Biochemist: The target is the probable chaperone-like protein YdbL from Escherichia coli: LTLDEARTQGRVGETFYGYLVALKTDAETEKLVADINAERKASYQQLAKQNNVSVDDIAKLAGQKLVARAKPGEYVQGINGKWVRKF

The starting binder is an antibody Fv: VH: QVQLVQSGAEVKKPGSSVKVSCKASGGTLYPNELSWVRQAPGQGLEYLGYIIAIFGAANYNEKFKGRVTITADKSTSTAYMELSSLRSEDTAVYYCARYDSGYDPSDSDLYVWGQGTMVTVSS VL: DVVMTQSPLSLPVTLGQPASISCRSSQSPPSPFSEKYLNWFQQRPGQSPRRLIYKVSNRDSGVPDRFSGSGSGTDFTLKISRVEAEDVGVYYCMQDTILGNTFGQGTKLEIK

Structure prediction before any mutation:
Amino acid sequence: LTLDEARTQGRVGETFYGYLVALKTDAETEKLVADINAERKASYQQLAKQNNVSVDDIAKLAGQKLVARAKPGEYVQGINGKWVRKF
Amino acid sequence: QVQLVQSGAEVKKPGSSVKVSCKASGGTLYPNELSWVRQAPGQGLEYLGYIIAIFGAANYNEKFKGRVTITADKSTSTAYMELSSLRSEDTAVYYCARYDSGYDPSDSDLYVWGQGTMVTVSS
Amino acid sequence: DVVMTQSPLSLPVTLGQPASISCRSSQSPPSPFSEKYLNWFQQRPGQSPRRLIYKVSNRDSGVPDRFSGSGSGTDFTLKISRVEAEDVGVYYCMQDTILGNTFGQGTKLEIK
Repeated sequence: LTLDEARTQGRVGETFYGYLVALKTDAETEKLVADINAERKASYQQLAKQNNVSVDDIAKLAGQKLVARAKPGEYVQGINGKWVRKF
Repeated sequence: QVQLVQSGAEVKKPGSSVKVSCKASGGTLYPNELSWVRQAPGQGLEYLGYIIAIFGAANYNEKFKGRVTITADKSTSTAYMELSSLRSEDTAVYYCARYDSGYDPSDSDLYVWGQGTMVTVSS
Repeated sequence: DVVMTQSPLSLPVTLGQPASISCRSSQSPPSPFSEKYLNWFQQRPGQSPRRLIYKVSNRDSGVPDRFSGSGSGTDFTLKISRVEAEDVGVYYCMQDTILGNTFGQGTKLEIK
């Protein structure tokens, strides 16, 4: 299962905090999300250290970018906290 | 299609500020990332920063942090870039550019540029 | 800081011949994206830039198939299989990161 496949199948959603959420409870989806979020966390930690800022601040910047760039049909977290399928 | 229309050319004195506008027509600024880029005469493209209007999140090239402010007005679908403490080396064409993920799921991503705004800084 | 280095900076080409432009980043910055957001832009004389290639190898809508992008890691290439007169201009790579974007210096393509 690739991330792009999971996005188009509605199995994952982008948060504005910079991490994926599994929208389906199957093991394949949950493993994909855990693997990607671990890689993202490591990236955010490195950027935070390099720029002397908090990991959460970097993650929020990334999340806002990822939500803005999501393609139609992908799930994103709306400003009210609800999941919205991007049209 | 979204079009980005920028404000007109400006002539400024050193030490002053300039505020360039970028109005989106045929769409909104809300979910889309809008960037500002400049190009000094005969030079390459230089990134200034971006804003995502729905989040109010702006981020800046470290070189310009402290001198550049990027904002957006939701009611007018207009983004602004203000550069303060102008110097002669700030003379450039200033562009806004927008990443657009498309309207139809089958569409490719789009990247749209404004027409550019010439800012001249001279004594 | 990430620096994008293009080569060559000046590229005279005979009409109908291929052209190749290299773009190298000084490091592979950490990225939460599963894909590299490496873009190529074309700026014709007197015009605003336009995007040709996004995410390394995807052509934008309306971009002729003689343009192709490739690469991985820190090394990326834009190729034009057969240069036409309308291809005159300056070509920029740009890497998009969480903290912003970085452009290469530009490559001026000219017909000799």

Where do they meet?

Structural biologist: On a mostly helical surface. Target Lys65 and Arg69 form salt bridges with heavy-chain Glu33 and light-chain Asp96, while target Tyr44, Leu47, Leu61 and Leu66 offer hydrophobic packing. Numbering is sequential along each chain, and residues without a chain label are the target's. All structures here are computer models, and binding effects are predicted from them, not measured.

Biochemist: In the first round, can the heavy-chain p.Phe55Val and p.Ser101Arg variant out-bind the starting design?

Structural biologist: No, it is predicted to tie. The arginine hydrogen-bonds to the backbone of Arg69 and Ala70, but the smaller valine loses Val67 and Ile79, and heavy-chain Asp109 loses its salt bridge to Lys71. Gains and losses may cancel. The start remains the running best.

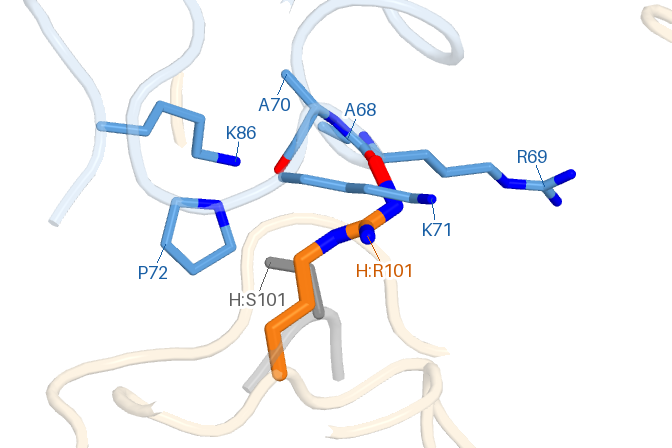
Heavy-chain p.Ser101Arg beside target Arg69, Ala70 and Lys71, with the old side chain gray, the new orange and target residues blue. Only one of the repeated predictions is pictured each time, with dashes for its possible hydrogen bonds; the text counts only contacts that most of the models share.

Biochemist: If the running best acquires light-chain p.Pro30Gln, p.Pro32Val and p.Asn101Leu, which way would binding move?

Structural biologist: Slightly upward, by prediction, so all three carry forward. The valine keeps Arg40 and Tyr44 and adds Leu66, giving up a backbone hydrogen bond to Arg40. The glutamine only grazes Leu47, and the leucine has no lasting contact. Extra hydrophobic packing may help, though no mutation is isolated.

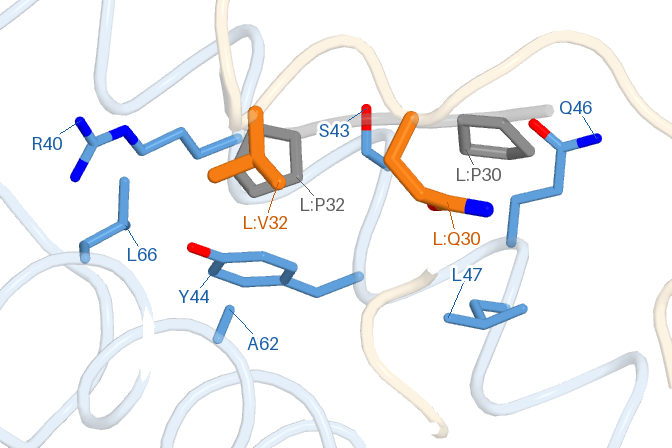
Light-chain p.Pro32Val and p.Pro30Gln near target Arg40, Tyr44, Leu47 and Leu66.

Biochemist: Is the light-chain p.Thr97Asp and p.Ile98Val variant a poorer binder than the running best?

Structural biologist: No, it is modelled as equivalent, and is not kept. The aspartate preserves a hydrogen bond to Lys65 through its backbone, which needs no particular side chain. The shorter valine holds Leu47, Leu61 and Ala62 but releases Tyr44 and Ile58.

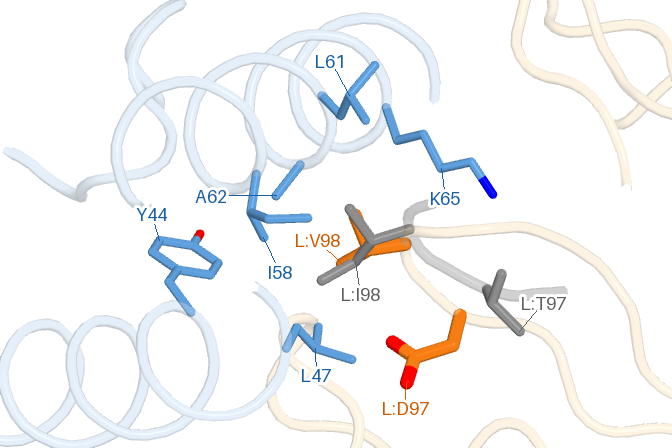
Light-chain p.Ile98Val and p.Thr97Asp near target Leu47, Leu61, Ala62 and Lys65.

Biochemist: Heavy-chain p.Pro31Lys and p.Tyr103Ser with light-chain p.Tyr37Gln and p.Ile98Val: good idea or bad for binding?

Structural biologist: Good idea; predicted affinity rises, and this becomes the running best. The valine again sheds Tyr44 and Ile58, but now its backbone hydrogen-bonds to Lys65, as that of heavy-chain Asp107 does to Lys71. The other new residues only brush the target, and light-chain Asp96 loses its bridge to Lys65. Better backbone fit may contribute, but the gain belongs to the set.

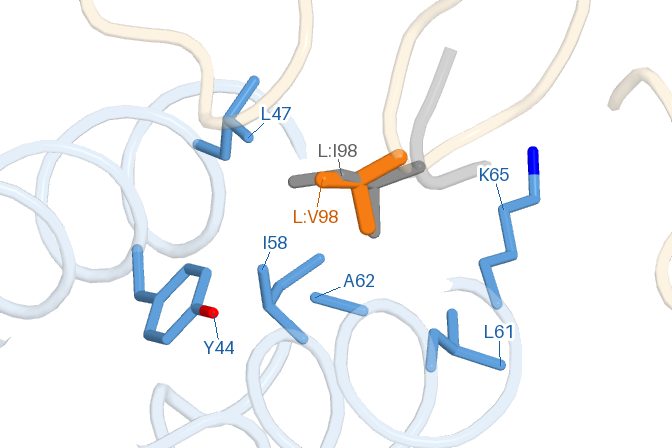
Light-chain p.Ile98Val among target Tyr44, Leu47, Leu61 and Lys65.

Biochemist: Can a variant with heavy-chain p.Ser108Pro and light-chain p.Thr97Asp out-bind the running best?

Structural biologist: Yes, it is predicted to, and both mutations stay. Their own contacts are unchanged, while heavy-chain Ser101 switches its hydrogen bond from the backbone of Arg69 to that of Ala70. Proline might stiffen the loop, but the contacts do not explain the gain.

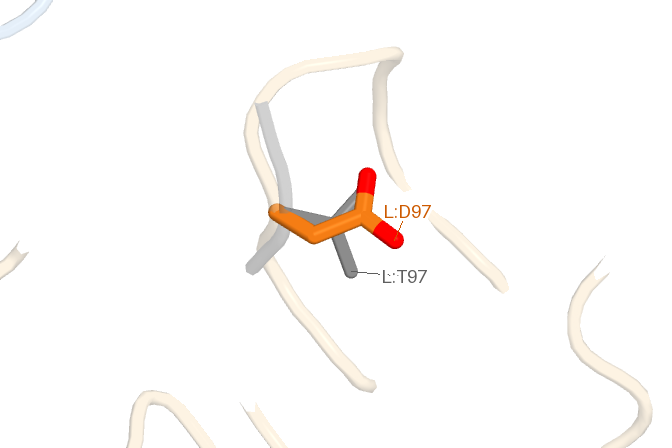
Light-chain p.Thr97Asp, with no target residue close enough to draw.

Biochemist: Suppose the running best takes heavy-chain p.Ala53Thr and p.Phe55His. Where would binding go?

Structural biologist: Downward, the prediction says, so neither is kept. The threonine, like the alanine, makes no stable contact. The histidine retains Phe16 and reaches Ile79 but loses Gln64 and Val67. A more polar ring may suit this largely hydrophobic patch less well.

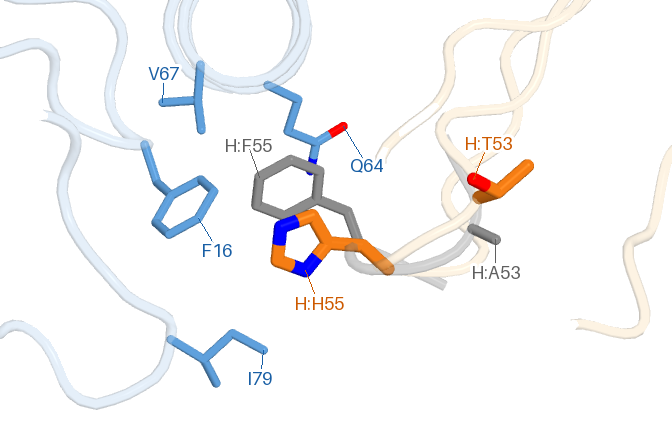
Heavy-chain p.Phe55His and p.Ala53Thr with target Phe16, Gln64, Val67 and Ile79.

Biochemist: Do heavy-chain p.Asp109Pro and light-chain p.Ser34Gly make a poorer binder?

Structural biologist: No, an equivalent one by prediction, so the running best stands. The proline gives up the salt bridge to Lys71, and the glycine loses only glancing contacts. That bridge may be dispensable, or offset by a new hydrogen bond from heavy-chain Tyr111 to Arg69.

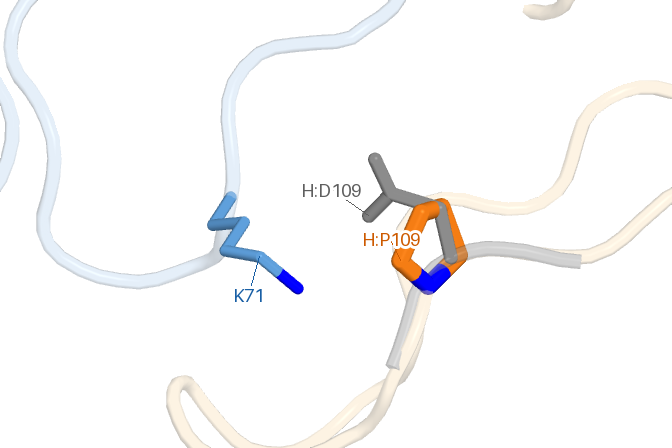
Heavy-chain p.Asp109Pro beside target Lys71.

Biochemist: How about heavy-chain p.Glu33Tyr and p.Ser101Trp with light-chain p.Gln27Thr and p.Phe33Asn: good idea or bad?

Structural biologist: Bad idea; predicted binding drops sharply, and the set is discarded. No reliable binding arrangement emerges, so the new contacts are unknown. Previously, the glutamate bridged Lys65 and Arg69, the serine hydrogen-bonded to Ala70 and Lys71, the glutamine to Gln50, and the phenylalanine lay against Lys65 and Leu66. Disturbing any of these could matter.

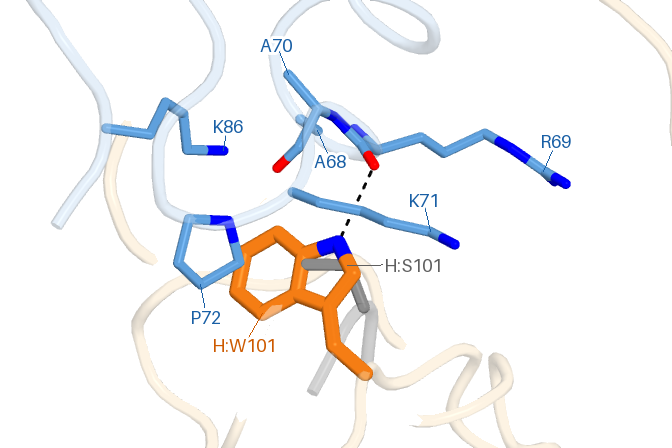
Heavy-chain p.Ser101Trp with target Arg69, Ala70, Lys71 and Pro72.

Biochemist: Can heavy-chain p.Tyr50Glu and p.Tyr99Asp plus light-chain p.Phe33Asp beat the running best?

Structural biologist: No, predicted binding falls far short, and none stays. The glutamate bridges Lys65, but heavy-chain Glu33 loses its own bridge there. Heavy-chain Asp99 lacks the tyrosine's contact with Arg69. Light-chain Asp33 leaves Lys65 and pairs with Arg7, close to the like-charged Glu14. Lysine and arginine have long hydrocarbon stems, and here they seem to need aromatic cover as well as opposite charges.

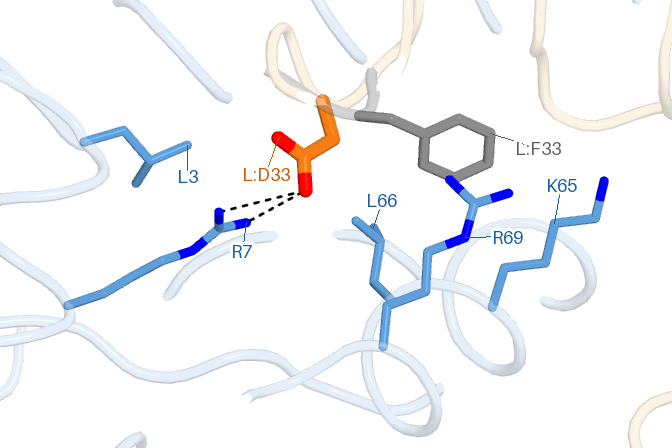
Light-chain p.Phe33Asp near target Arg7, Lys65, Leu66 and Arg69.

Biochemist: With heavy-chain p.Asp109Tyr and light-chain p.Gln27Ser, p.Phe33Glu and p.Asp96Glu, which direction would binding move?

Structural biologist: Steeply downward in the prediction, so the running best holds. Both glutamates bridge Arg69, light-chain Glu96 also bridges Lys65, and the tyrosine hydrogen-bonds to target backbone. However, the phenylalanine's packing against Lys65 disappears, along with hydrogen bonds to Gln50 and Ala70. Added salt bridges apparently cannot cover the losses.

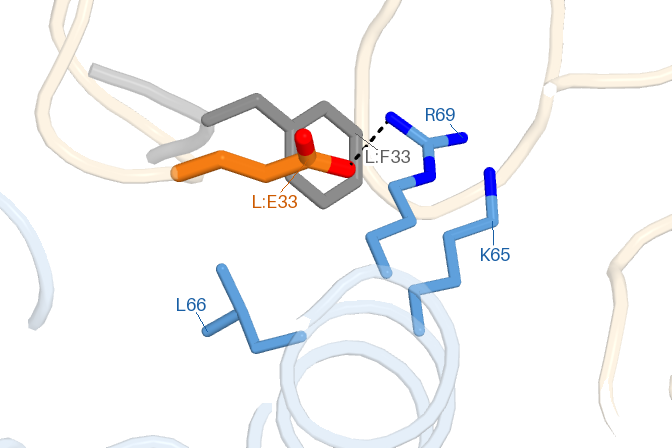
Light-chain p.Phe33Glu beside target Lys65, Leu66 and Arg69.

Biochemist: Is a variant with heavy-chain p.Pro108Gly and p.Leu110Arg and light-chain p.Val32Leu a poorer binder?

Structural biologist: Yes, it is computed to be poorer, and is set aside. The new leucine keeps Tyr44 and adds Ala62, but light-chain Leu99 loses Asn51 and Ile58. Neither heavy-chain position changes its contacts. The lost packing, or a loop loosened by glycine, could be responsible.

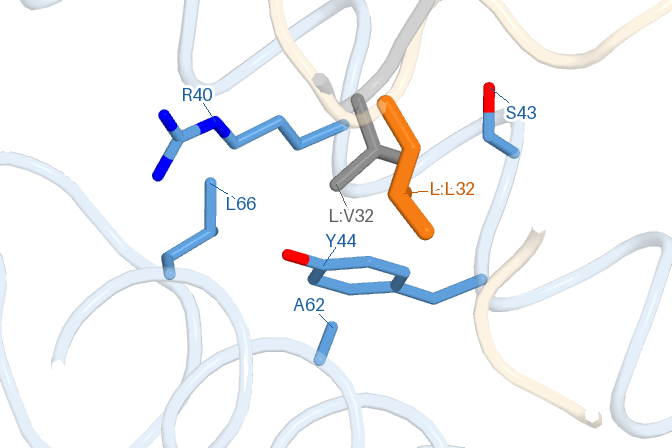
Light-chain p.Val32Leu near target Tyr44, Ala62 and Leu66.

Biochemist: Heavy-chain p.Lys31Val and p.Gly102Trp, light-chain p.Phe33Leu and p.Ser34Gln: good or bad for binding?

Structural biologist: Bad; modelled binding drops, so none carries forward. The leucine still meets Lys65 and Leu66, and the valine and glutamine remain peripheral. The tryptophan gains Lys86 and a hydrogen bond to the Ala68 backbone, but its loop loses hydrogen bonds and the salt bridge to Lys71, perhaps rearranging around the added bulk.

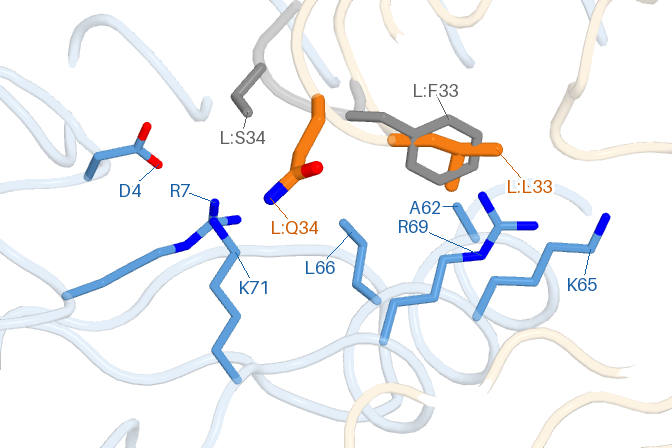
Light-chain p.Phe33Leu and p.Ser34Gln near target Asp4, Arg7, Lys65 and Leu66.

Biochemist: Can heavy-chain p.Ser103Tyr and p.Asp104Thr with light-chain p.Gln30Val and p.Val32Pro out-bind the running best?

Structural biologist: No, this round is a predicted tie, so nothing changes. The valine rests against Ser43 and Leu47, and the restored proline adds Leu66 and a backbone hydrogen bond to Arg40. Both heavy-chain positions still just skim Pro72. The contacts do not explain why the extra packing brings no gain.

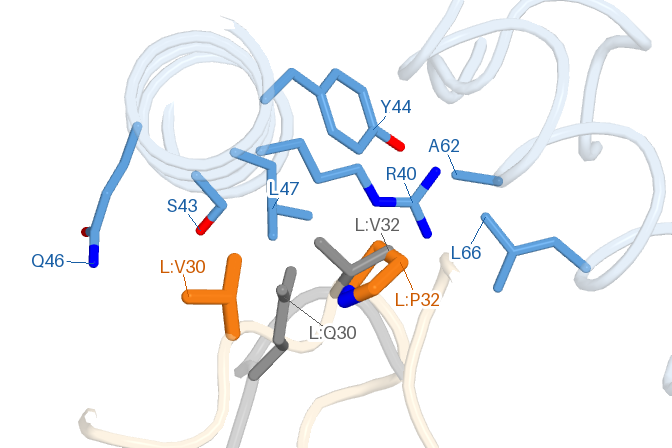
Light-chain p.Val32Pro and p.Gln30Val near target Arg40, Ser43, Tyr44 and Leu47.

Biochemist: If the running best acquires heavy-chain p.Ile52Gln, p.Phe55Tyr and p.Asn59Leu, where would binding head?

Structural biologist: Far downward, by prediction, so these are dropped. The binder shifts, with the glutamine and leucine settling against Leu61. The isoleucine's contacts with Gln64, Lys65 and Ala68 vanish, and the tyrosine keeps Gln64 without Phe16 or Val67. Added polarity may unseat this hydrophobic loop.

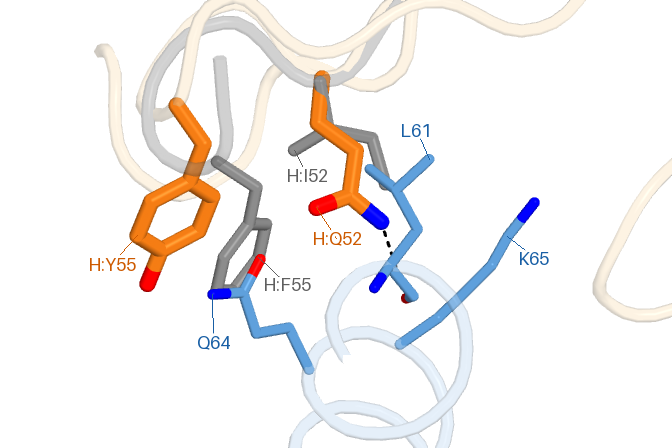
Heavy-chain p.Ile52Gln and p.Phe55Tyr near target Leu61, Gln64 and Lys65, with the old binder laid onto the new pose.

Biochemist: Which design is best overall?

Structural biologist: The one from round five: VH: QVQLVQSGAEVKKPGSSVKVSCKASGGTLYKNELSWVRQAPGQGLEYLGYIIAIFGAANYNEKFKGRVTITADKSTSTAYMELSSLRSEDTAVYYCARYDSGSDPSDPDLYVWGQGTMVTVSS VL: DVVMTQSPLSLPVTLGQPASISCRSSQSPQSVFSEKQLNWFQQRPGQSPRRLIYKVSNRDSGVPDRFSGSGSGTDFTLKISRVEAEDVGVYYCMQDDVLGLTFGQGTKLEIK

It carries heavy-chain p.Pro31Lys, p.Tyr103Ser and p.Ser108Pro, and light-chain p.Pro30Gln, p.Pro32Val, p.Tyr37Gln, p.Thr97Asp, p.Ile98Val and p.Asn101Leu. It is predicted to bind far better than the start, with moderate confidence in its interface.

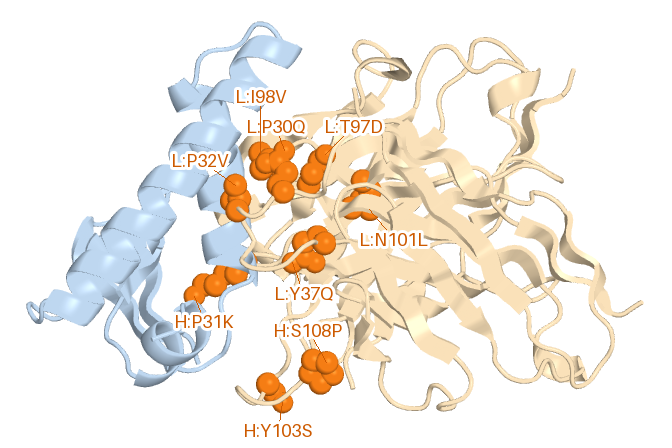
The final complex, with the target pale blue, the binder pale orange and side chains that differ from the start as orange spheres.

Biochemist: So what does YdbL want from a binder?

Structural biologist: The predictions favor surrounding Lys65 and Arg69 with both acids (heavy-chain Glu33, light-chain Asp96) and aromatic rings (heavy-chain Tyr50 and Tyr99, light-chain Phe33). They favor hydrophobic heavy-chain Ile52 and Phe55 near Ala68, Val67 and Phe16, aliphatic light-chain residues at 32, 98 and 99 along the helices, and backbone hydrogen bonds around Lys71.

Because the mutations come in groups, these preferences are inferences. The predicted gains come from modest changes around an intact core. The things to avoid are trading its aromatics for acids, making heavy-chain positions 52 and 55 polar, and crowding heavy-chain positions 101 and 102 with tryptophan.